Scientist: Which surface of the target does this minibinder cover?

Colleague: A patch of helices and adjoining loops on a HigA family addiction module antidote protein, mixing hydrophobic, polar and charged side chains. Every structure and outcome here is a computed prediction, with nothing measured in a lab.

Scientist: The target sequence is MKQATRKPTTVGDILLYEYLEPLELKINELAEILHVHRNTVSALVNNNRKLTMDMAYRLAKAFDTSVDFWINLQTAVDLWEVENDMRVQEELSRINTAEKFISQRNLNKKAA

The 74-residue starting binder is SNVVMTPRIFRFFRDQAIIKVAAKEKAKGAELGEEELRKVFLDTLKRYGLELSDEEKEKFFQKFLKDVAKWRAQ

The predicted pose of the binder on its target:
Amino acid sequence: MKQATRKPTTVGDILLYEYLEPLELKINELAEILHVHRNTVSALVNNNRKLTMDMAYRLAKAFDTSVDFWINLQTAVDLWEVENDMRVQEELSRINTAEKFISQRNLNKKAA
Amino acid sequence: SNVVMTPRIFRFFRDQAIIKVAAKEKAKGAELGEEELRKVFLDTLKRYGLELSDEEKEKFFQKFLKDVAKWRAQ
Repeated sequence: MKQATRKPTTVGDILLYEYLEPLELKINELAEILHVHRNTVSALVNNNRKLTMDMAYRLAKAFDTSVDFWINLQTAVDLWEVENDMRVQEELSRINTAEKFISQRNLNKKAA
Repeated sequence: SNVVMTPRIFRFFRDQAIIKVAAKEKAKGAELGEEELRKVFLDTLKRYGLELSDEEKEKFFQKFLKDVAKWRAQ
């Protein structure tokens, strides 16, 4: 199977390159619009924090988008991170199905 | 939704739709036909709350088809 995609564009990158730069909107001005501290906006733009649900609603209101647009941008990054983290994938491979667990539990009950 | 389909935004949606295409082709054991590709593309736009005219949907779908062909040729 081909390596289909690279890491998706982050919420911070979309916010910077598709909204702040084209609108000539500064970080402190967006923070004023959103009624949040400038550090909250700065951390999101700089990819130091992930999008929260609260911020997704504030961004959707401020930019007249759906909330789904912002939430699903972050979800795409989160999914990519899990799918491309070999340590997480190795740990997940050790999880047995509930069916397998139940079958062994039932065998142990018969042996008791 | 007032999301403008810029080149950067289109590239994002194309890549998300191609992930879904790849998964469906693996499950099917064969390439998706044009109408199956159209459904995947439009469902991706809908999931993100994008509302495009029928003309815009067709325009961007044709661009998506070209990119799928390039992706398949790699």

Each variant is compared with the parent, the best design so far. The binder's R47, in its second helix, makes a backbone hydrogen bond to target N72. Would R47Q be worth keeping?

Colleague: Yes, predicted binding improves, so this becomes the parent. Glutamine keeps that bond. Binder L50 gains contact with target F69 while binder F13 loses it, and binder Y48 drops two hydrogen bonds. These exchanges don't clearly explain the gain.

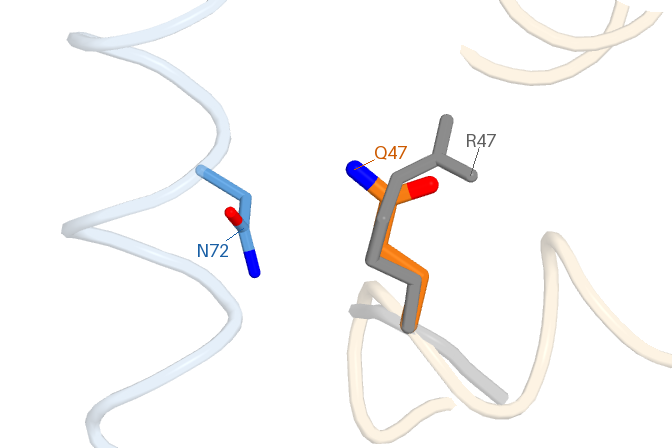
R47Q beside target N72, with the old side chain gray, the new one orange and target residues blue. These views use one predicted model apiece and draw its polar contacts as dashes; some don't hold up in repeat predictions, and the text doesn't count them.

Scientist: Binder G49, in a loop, only grazes target S66. Does G49Q improve complementarity?

Colleague: No, modelled binding worsens. Glutamine does rest against target S66 and D68, but the loop may need a backbone shape that glycine adopts more easily.

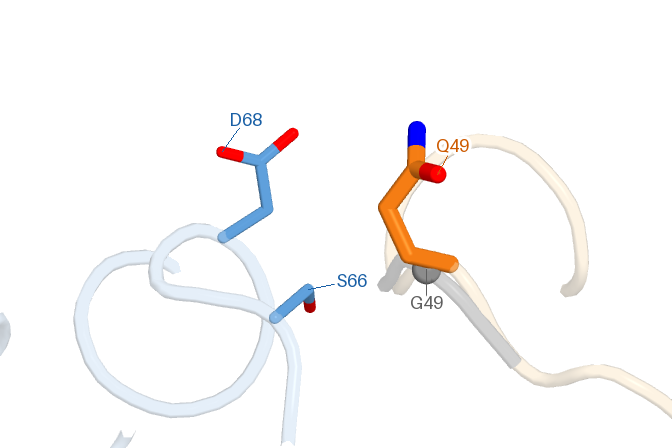
G49Q with target S66 and D68.

Scientist: The binder's loop residue V3 sits against target T65 and F69. Does the V3Y variant outperform the parent?

Colleague: No, it is predicted to do far worse. Tyrosine leaves both partners and lies against target Y19. Its ring is probably too large for the space valine fills.

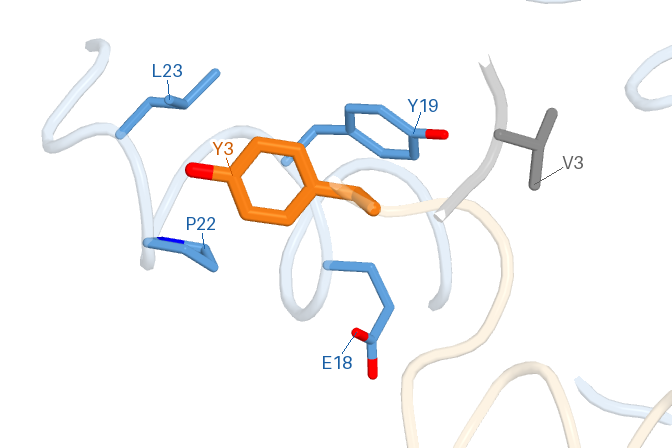
V3Y, with the old binder laid onto the new pose, near target E18, Y19, P22 and L23.

Scientist: In the binder's first helix, R8 touches target I14, Y17 and E18, forming a salt bridge with the last. How does R8K change binding?

Colleague: It erodes predicted binding. Lysine still touches I14 and E18 but loses Y17 and the salt bridge, although binder Y48 regains a backbone bond with target F69. Positive charge alone seems no substitute for arginine's reach and broad, flat tip.

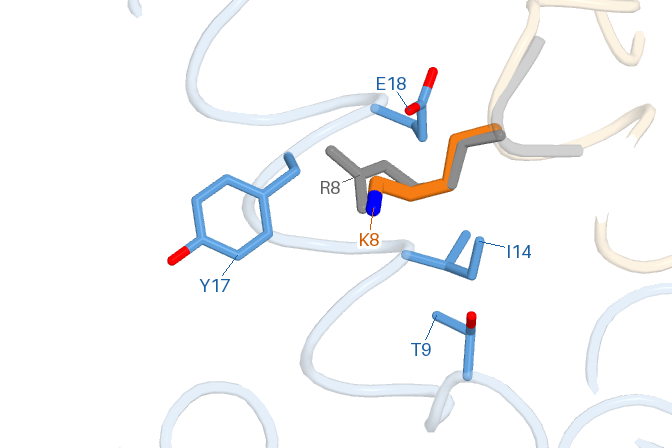
R8K among target T9, I14, Y17 and E18.

Scientist: Next door, binder I9 leans on target E18. Would I9P be worth adopting?

Colleague: No, expected binding declines sharply, and the binder can't be placed reliably. Proline lacks a backbone amide hydrogen and restricts the chain, so it may distort this helix.

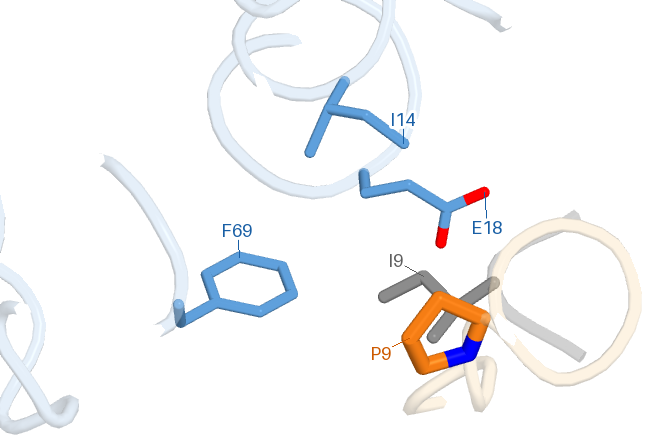
I9P laid onto the parent's pose, with target I14, E18 and F69.

Scientist: Binder Y48, in the second helix, has a backbone hydrogen bond to target S66 and rests on target N72. Does Y48F improve the fit?

Colleague: No, computed binding is about the same, so tyrosine stays. Phenylalanine keeps both contacts and adds a backbone bond with target F69. The hydroxyl appears dispensable in this parent.

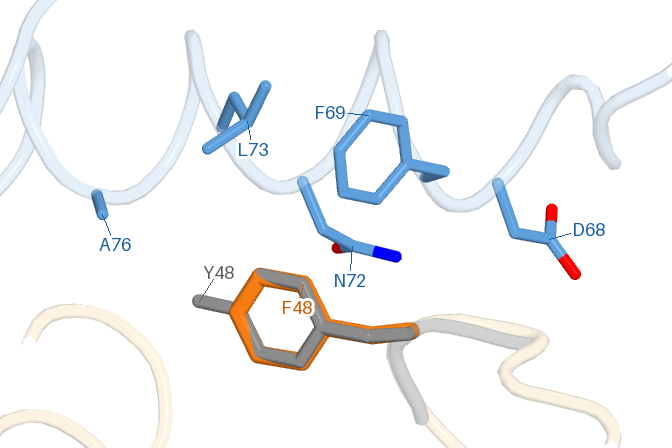
Y48F with target D68, F69, N72, L73 and A76.

Scientist: At the binder's N terminus, S1 brushes target D64, T65 and S66, while binder N2 lies against D64 and makes hydrogen bonds to it, including one between backbones. Does S1T with N2Y outperform the parent?

Colleague: No, the pair underperforms in the prediction. Threonine settles against T65 and S66, but tyrosine keeps only the backbone bond. Binder F13 regains target F69, and binder Y48 bonds to the backbone of target N72. Losing asparagine's polar fit may outweigh those gains, though neither substitution is tested alone.

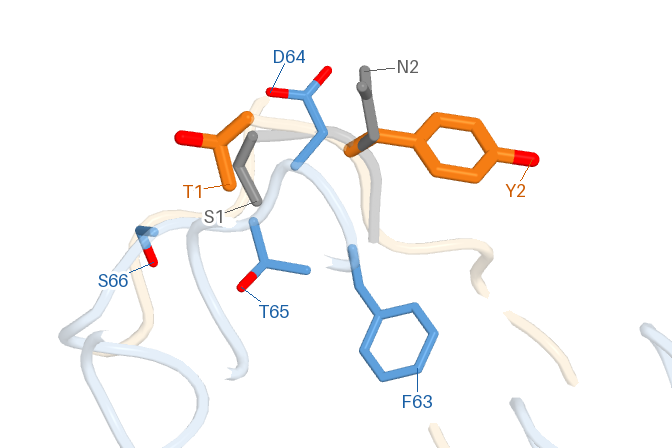
S1T and N2Y beside target F63, D64, T65 and S66.

Scientist: Binder Q47 still has its backbone bond to target N72. What does Q47N do to binding?

Colleague: It weakens modelled binding. The bond survives, and binder F13 and Y48 make the same gains as in the previous variant. The contacts don't explain why the shorter amide fares worse.

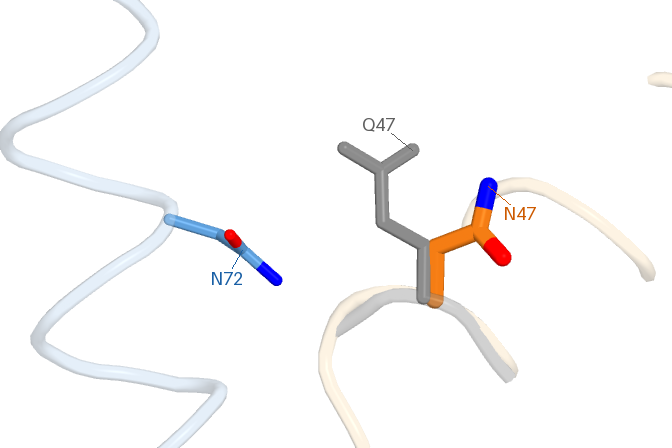
Q47N next to target N72.

Scientist: Back to binder R8, with its salt bridge to target E18 and contacts with I14 and Y17. Would R8N be worth keeping?

Colleague: No, predicted binding declines. Asparagine touches E18 and hydrogen bonds to it, but loses I14 and Y17. Being short and neutral, it likely cannot replace either arginine's packing or its charge pairing.

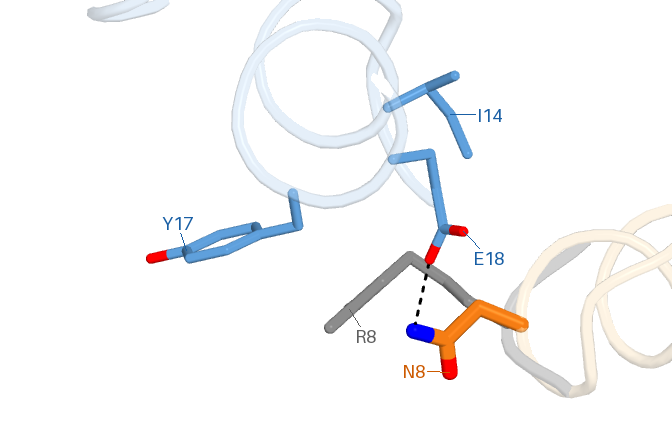
R8N with target I14, Y17 and E18.

Scientist: Binder T6, in the loop before the first helix, nestles against target E18 and hydrogen bonds to it. Does T6R improve complementarity?

Colleague: No, computed binding is far worse. The new arginine forms a salt bridge with E18 and reaches target P22, and neighbouring binder residues gain contacts. However, binder R8 loses target I14, and binder Y48 loses its bond to target S66. A long side chain here may unsettle the wider interface.

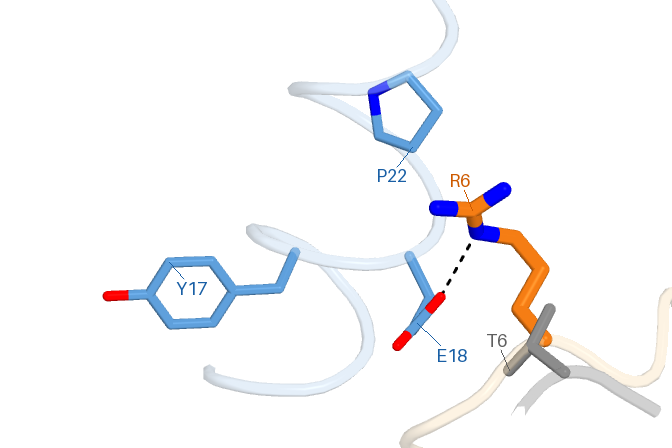
T6R near target Y17, E18 and P22.

Scientist: Binder R8 spans target I14, Y17 and E18, and the binder's loop residue L50 touches target F69. Does R8K with L50F beat the parent?

Colleague: No, it is predicted to fall far short. Lysine picks up target T9 but again loses Y17 and the salt bridge. Phenylalanine stays on F69, joined by binder I9. Since R8K alone costs less, the bulkier ring probably adds a penalty, at least alongside lysine.

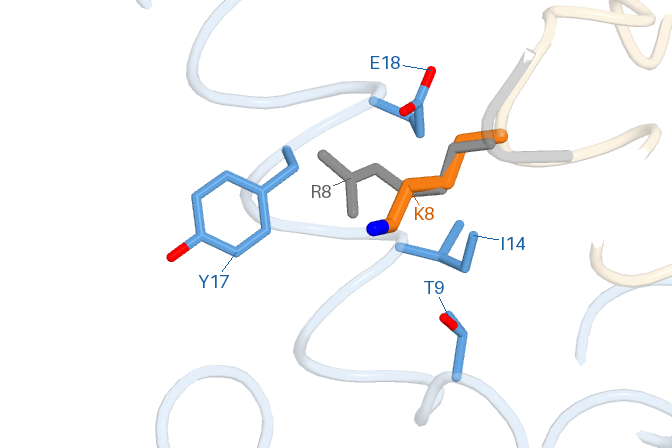
The R8K substitution of this pair, with target T9, I14, Y17 and E18.

Scientist: Binder K26, in the first helix, has no lasting contact with the target. How does K26N affect binding?

Colleague: It leaves predicted binding much as it is, so the parent stays. Asparagine makes no stable contact either, which probably explains the indifference.

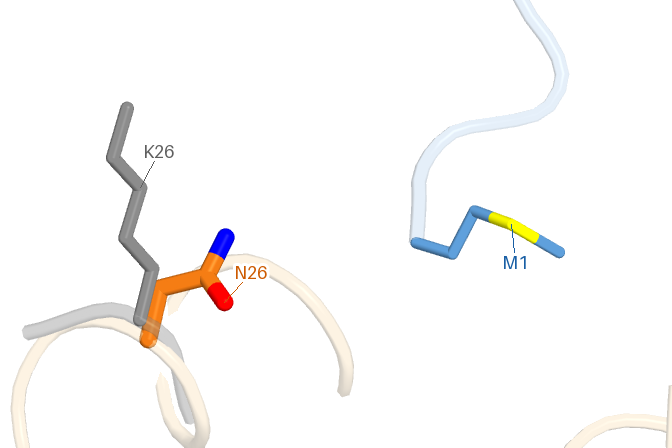
K26N with target M1.

Scientist: Binder F12, in the same helix, lies against target P8, L73 and A76. Would F12H be worth adopting?

Colleague: Yes, modelled binding improves greatly, making this the parent. Histidine keeps only L73 of those partners, but binder I9 now meets target F69, and binder Q47 adds packing and another hydrogen bond with target N72. The smaller, more polar ring may let the rest of the binder seat better.

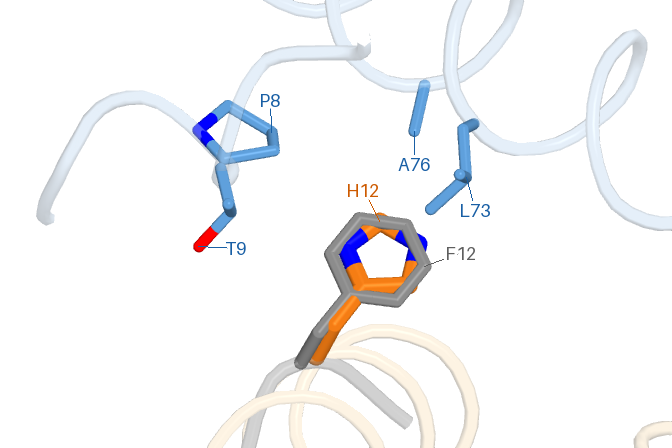
F12H among target P8, T9, L73 and A76.

Scientist: Binder L50 rests on target F69. Does L50I improve the fit there?

Colleague: No, expected binding is essentially unchanged, and leucine stays. Isoleucine touches F69 too, suggesting that either aliphatic side chain of this size serves.

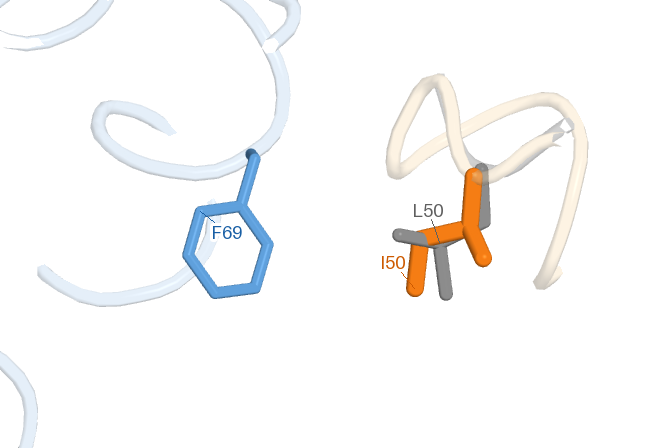
L50I beside target F69.

Scientist: Binder I9 now contacts both target E18 and F69. Does the I9W variant outperform the parent?

Colleague: No, it is predicted to do far worse. There is no trustworthy pose to read contacts from, but tryptophan may be too bulky. Together with proline's result, this suggests that the position needs a moderately sized residue compatible with a helix.

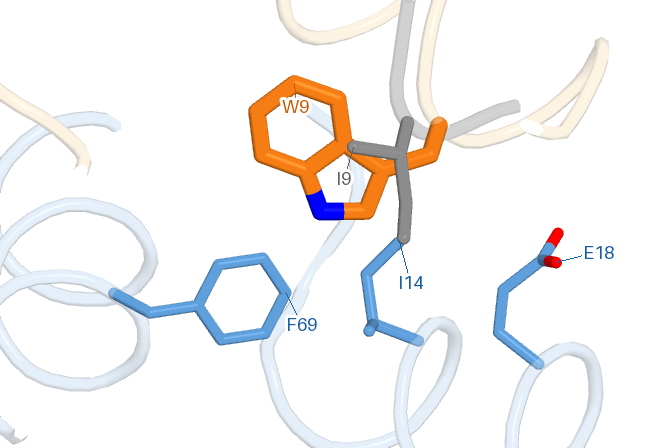
I9W laid onto the parent's pose, with target I14, E18 and F69.

Scientist: Neither F13 nor R14, in the binder's first helix, consistently touches the target in this parent. How do F13I and R14S together change binding?

Colleague: They boost predicted binding, and both carry forward. Neither new residue holds a contact, but binder Y48 gains target L73 and a bond to the backbone of target N72. Meanwhile, binder Q16 eases off target A76, and binder R11 nears the like-charged target R6. The benefit looks indirect and can't be assigned to either substitution.

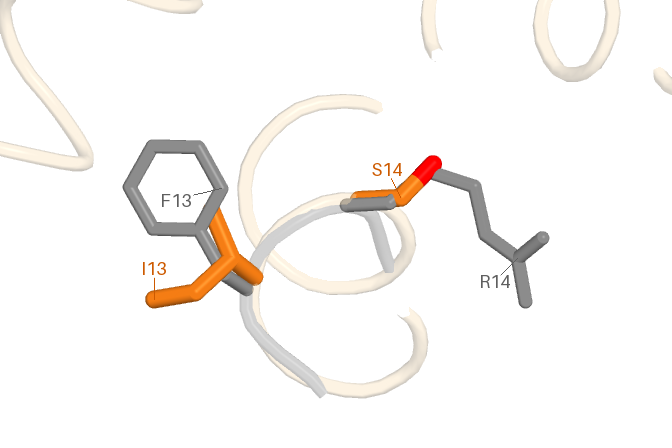
F13I and R14S, with no target residue close enough to draw.

Scientist: Further along that helix, binder A23 makes no persistent contact with the target. Would A23T be worth keeping?

Colleague: Not especially; modelled binding barely changes, so alanine stays. Threonine finds no regular partner on the target either, which is likely why its extra bulk and hydroxyl matter so little.

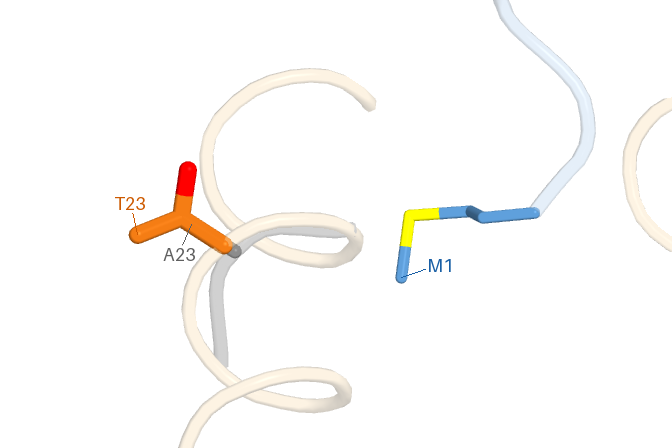
A23T with target M1.

Scientist: Binder V3 sits on target T65 and F69, while binder Q16, in the first helix, skims target P8 and A76. Does V3M with Q16Y improve complementarity?

Colleague: No, computed binding worsens. Methionine keeps valine's partners and adds target S66, and tyrosine meets target A76 and L79, but the pose shifts. Binder N2 gives up its backbone bond and packing with target D64 for a bond to target Y19. Binder H12 moves from target T9 to P8, and binder R8 picks up T9. Either larger side chain could be displacing the binder.

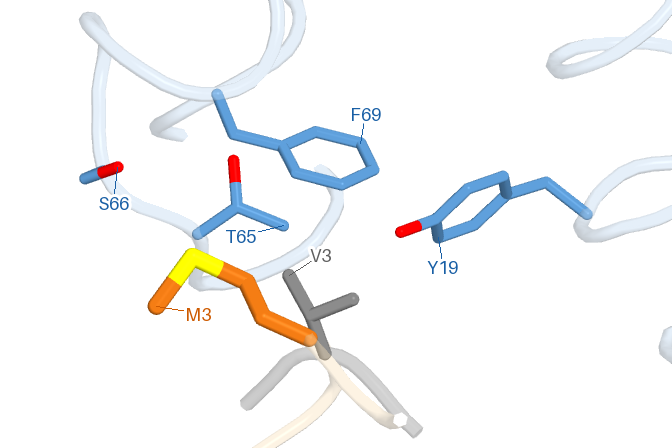
The V3M substitution of this pair, with target Y19, T65, S66 and F69.

Scientist: Which design is best overall?

Colleague: The one carrying R47Q, F12H, F13I and R14S. It is predicted to bind far better than the start, with a confidently modelled interface.

Its sequence is SNVVMTPRIFRHISDQAIIKVAAKEKAKGAELGEEELRKVFLDTLKQYGLELSDEEKEKFFQKFLKDVAKWRAQ

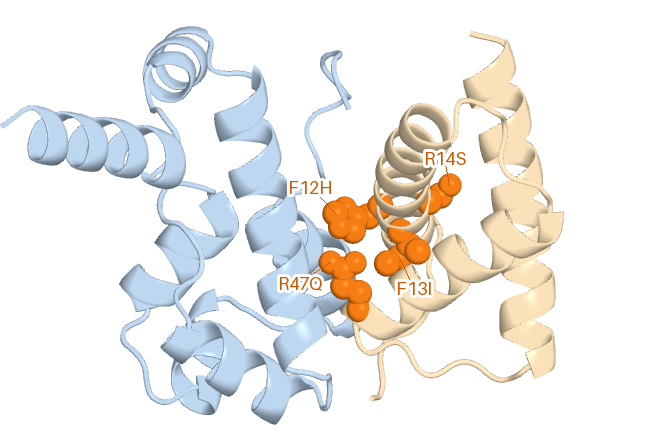
The whole final complex, with the target pale blue, the binder pale orange and side chains that differ from the start as orange spheres.

Scientist: So what does this target want from a binder?

Colleague: Around target E18, the predictions favor a small hydrogen-bonding threonine at binder position 6 and arginine at 8, which pairs with the acid while covering target I14 and Y17. Around target F69, they favor modest aliphatic side chains on the binder: valine at 3, isoleucine at 9, and leucine or isoleucine at 50.

Along target N72 and L73, they favor binder histidine at 12, glutamine at 47 and an aromatic ring at 48. Binder N2 holds target D64, and binder D15 forms a salt bridge with target R6, though that bridge is never tested. Binder I13 and S14 are predicted to help as a pair without steady contacts of their own.

The predictions argue against large rings at binder positions 3 and 9, and probably 50, as well as proline at 9, arginine at 6, shorter side chains at 8 and glutamine in place of G49. They favor side chains that let the whole interface sit well, even when a bigger one would touch more of the target.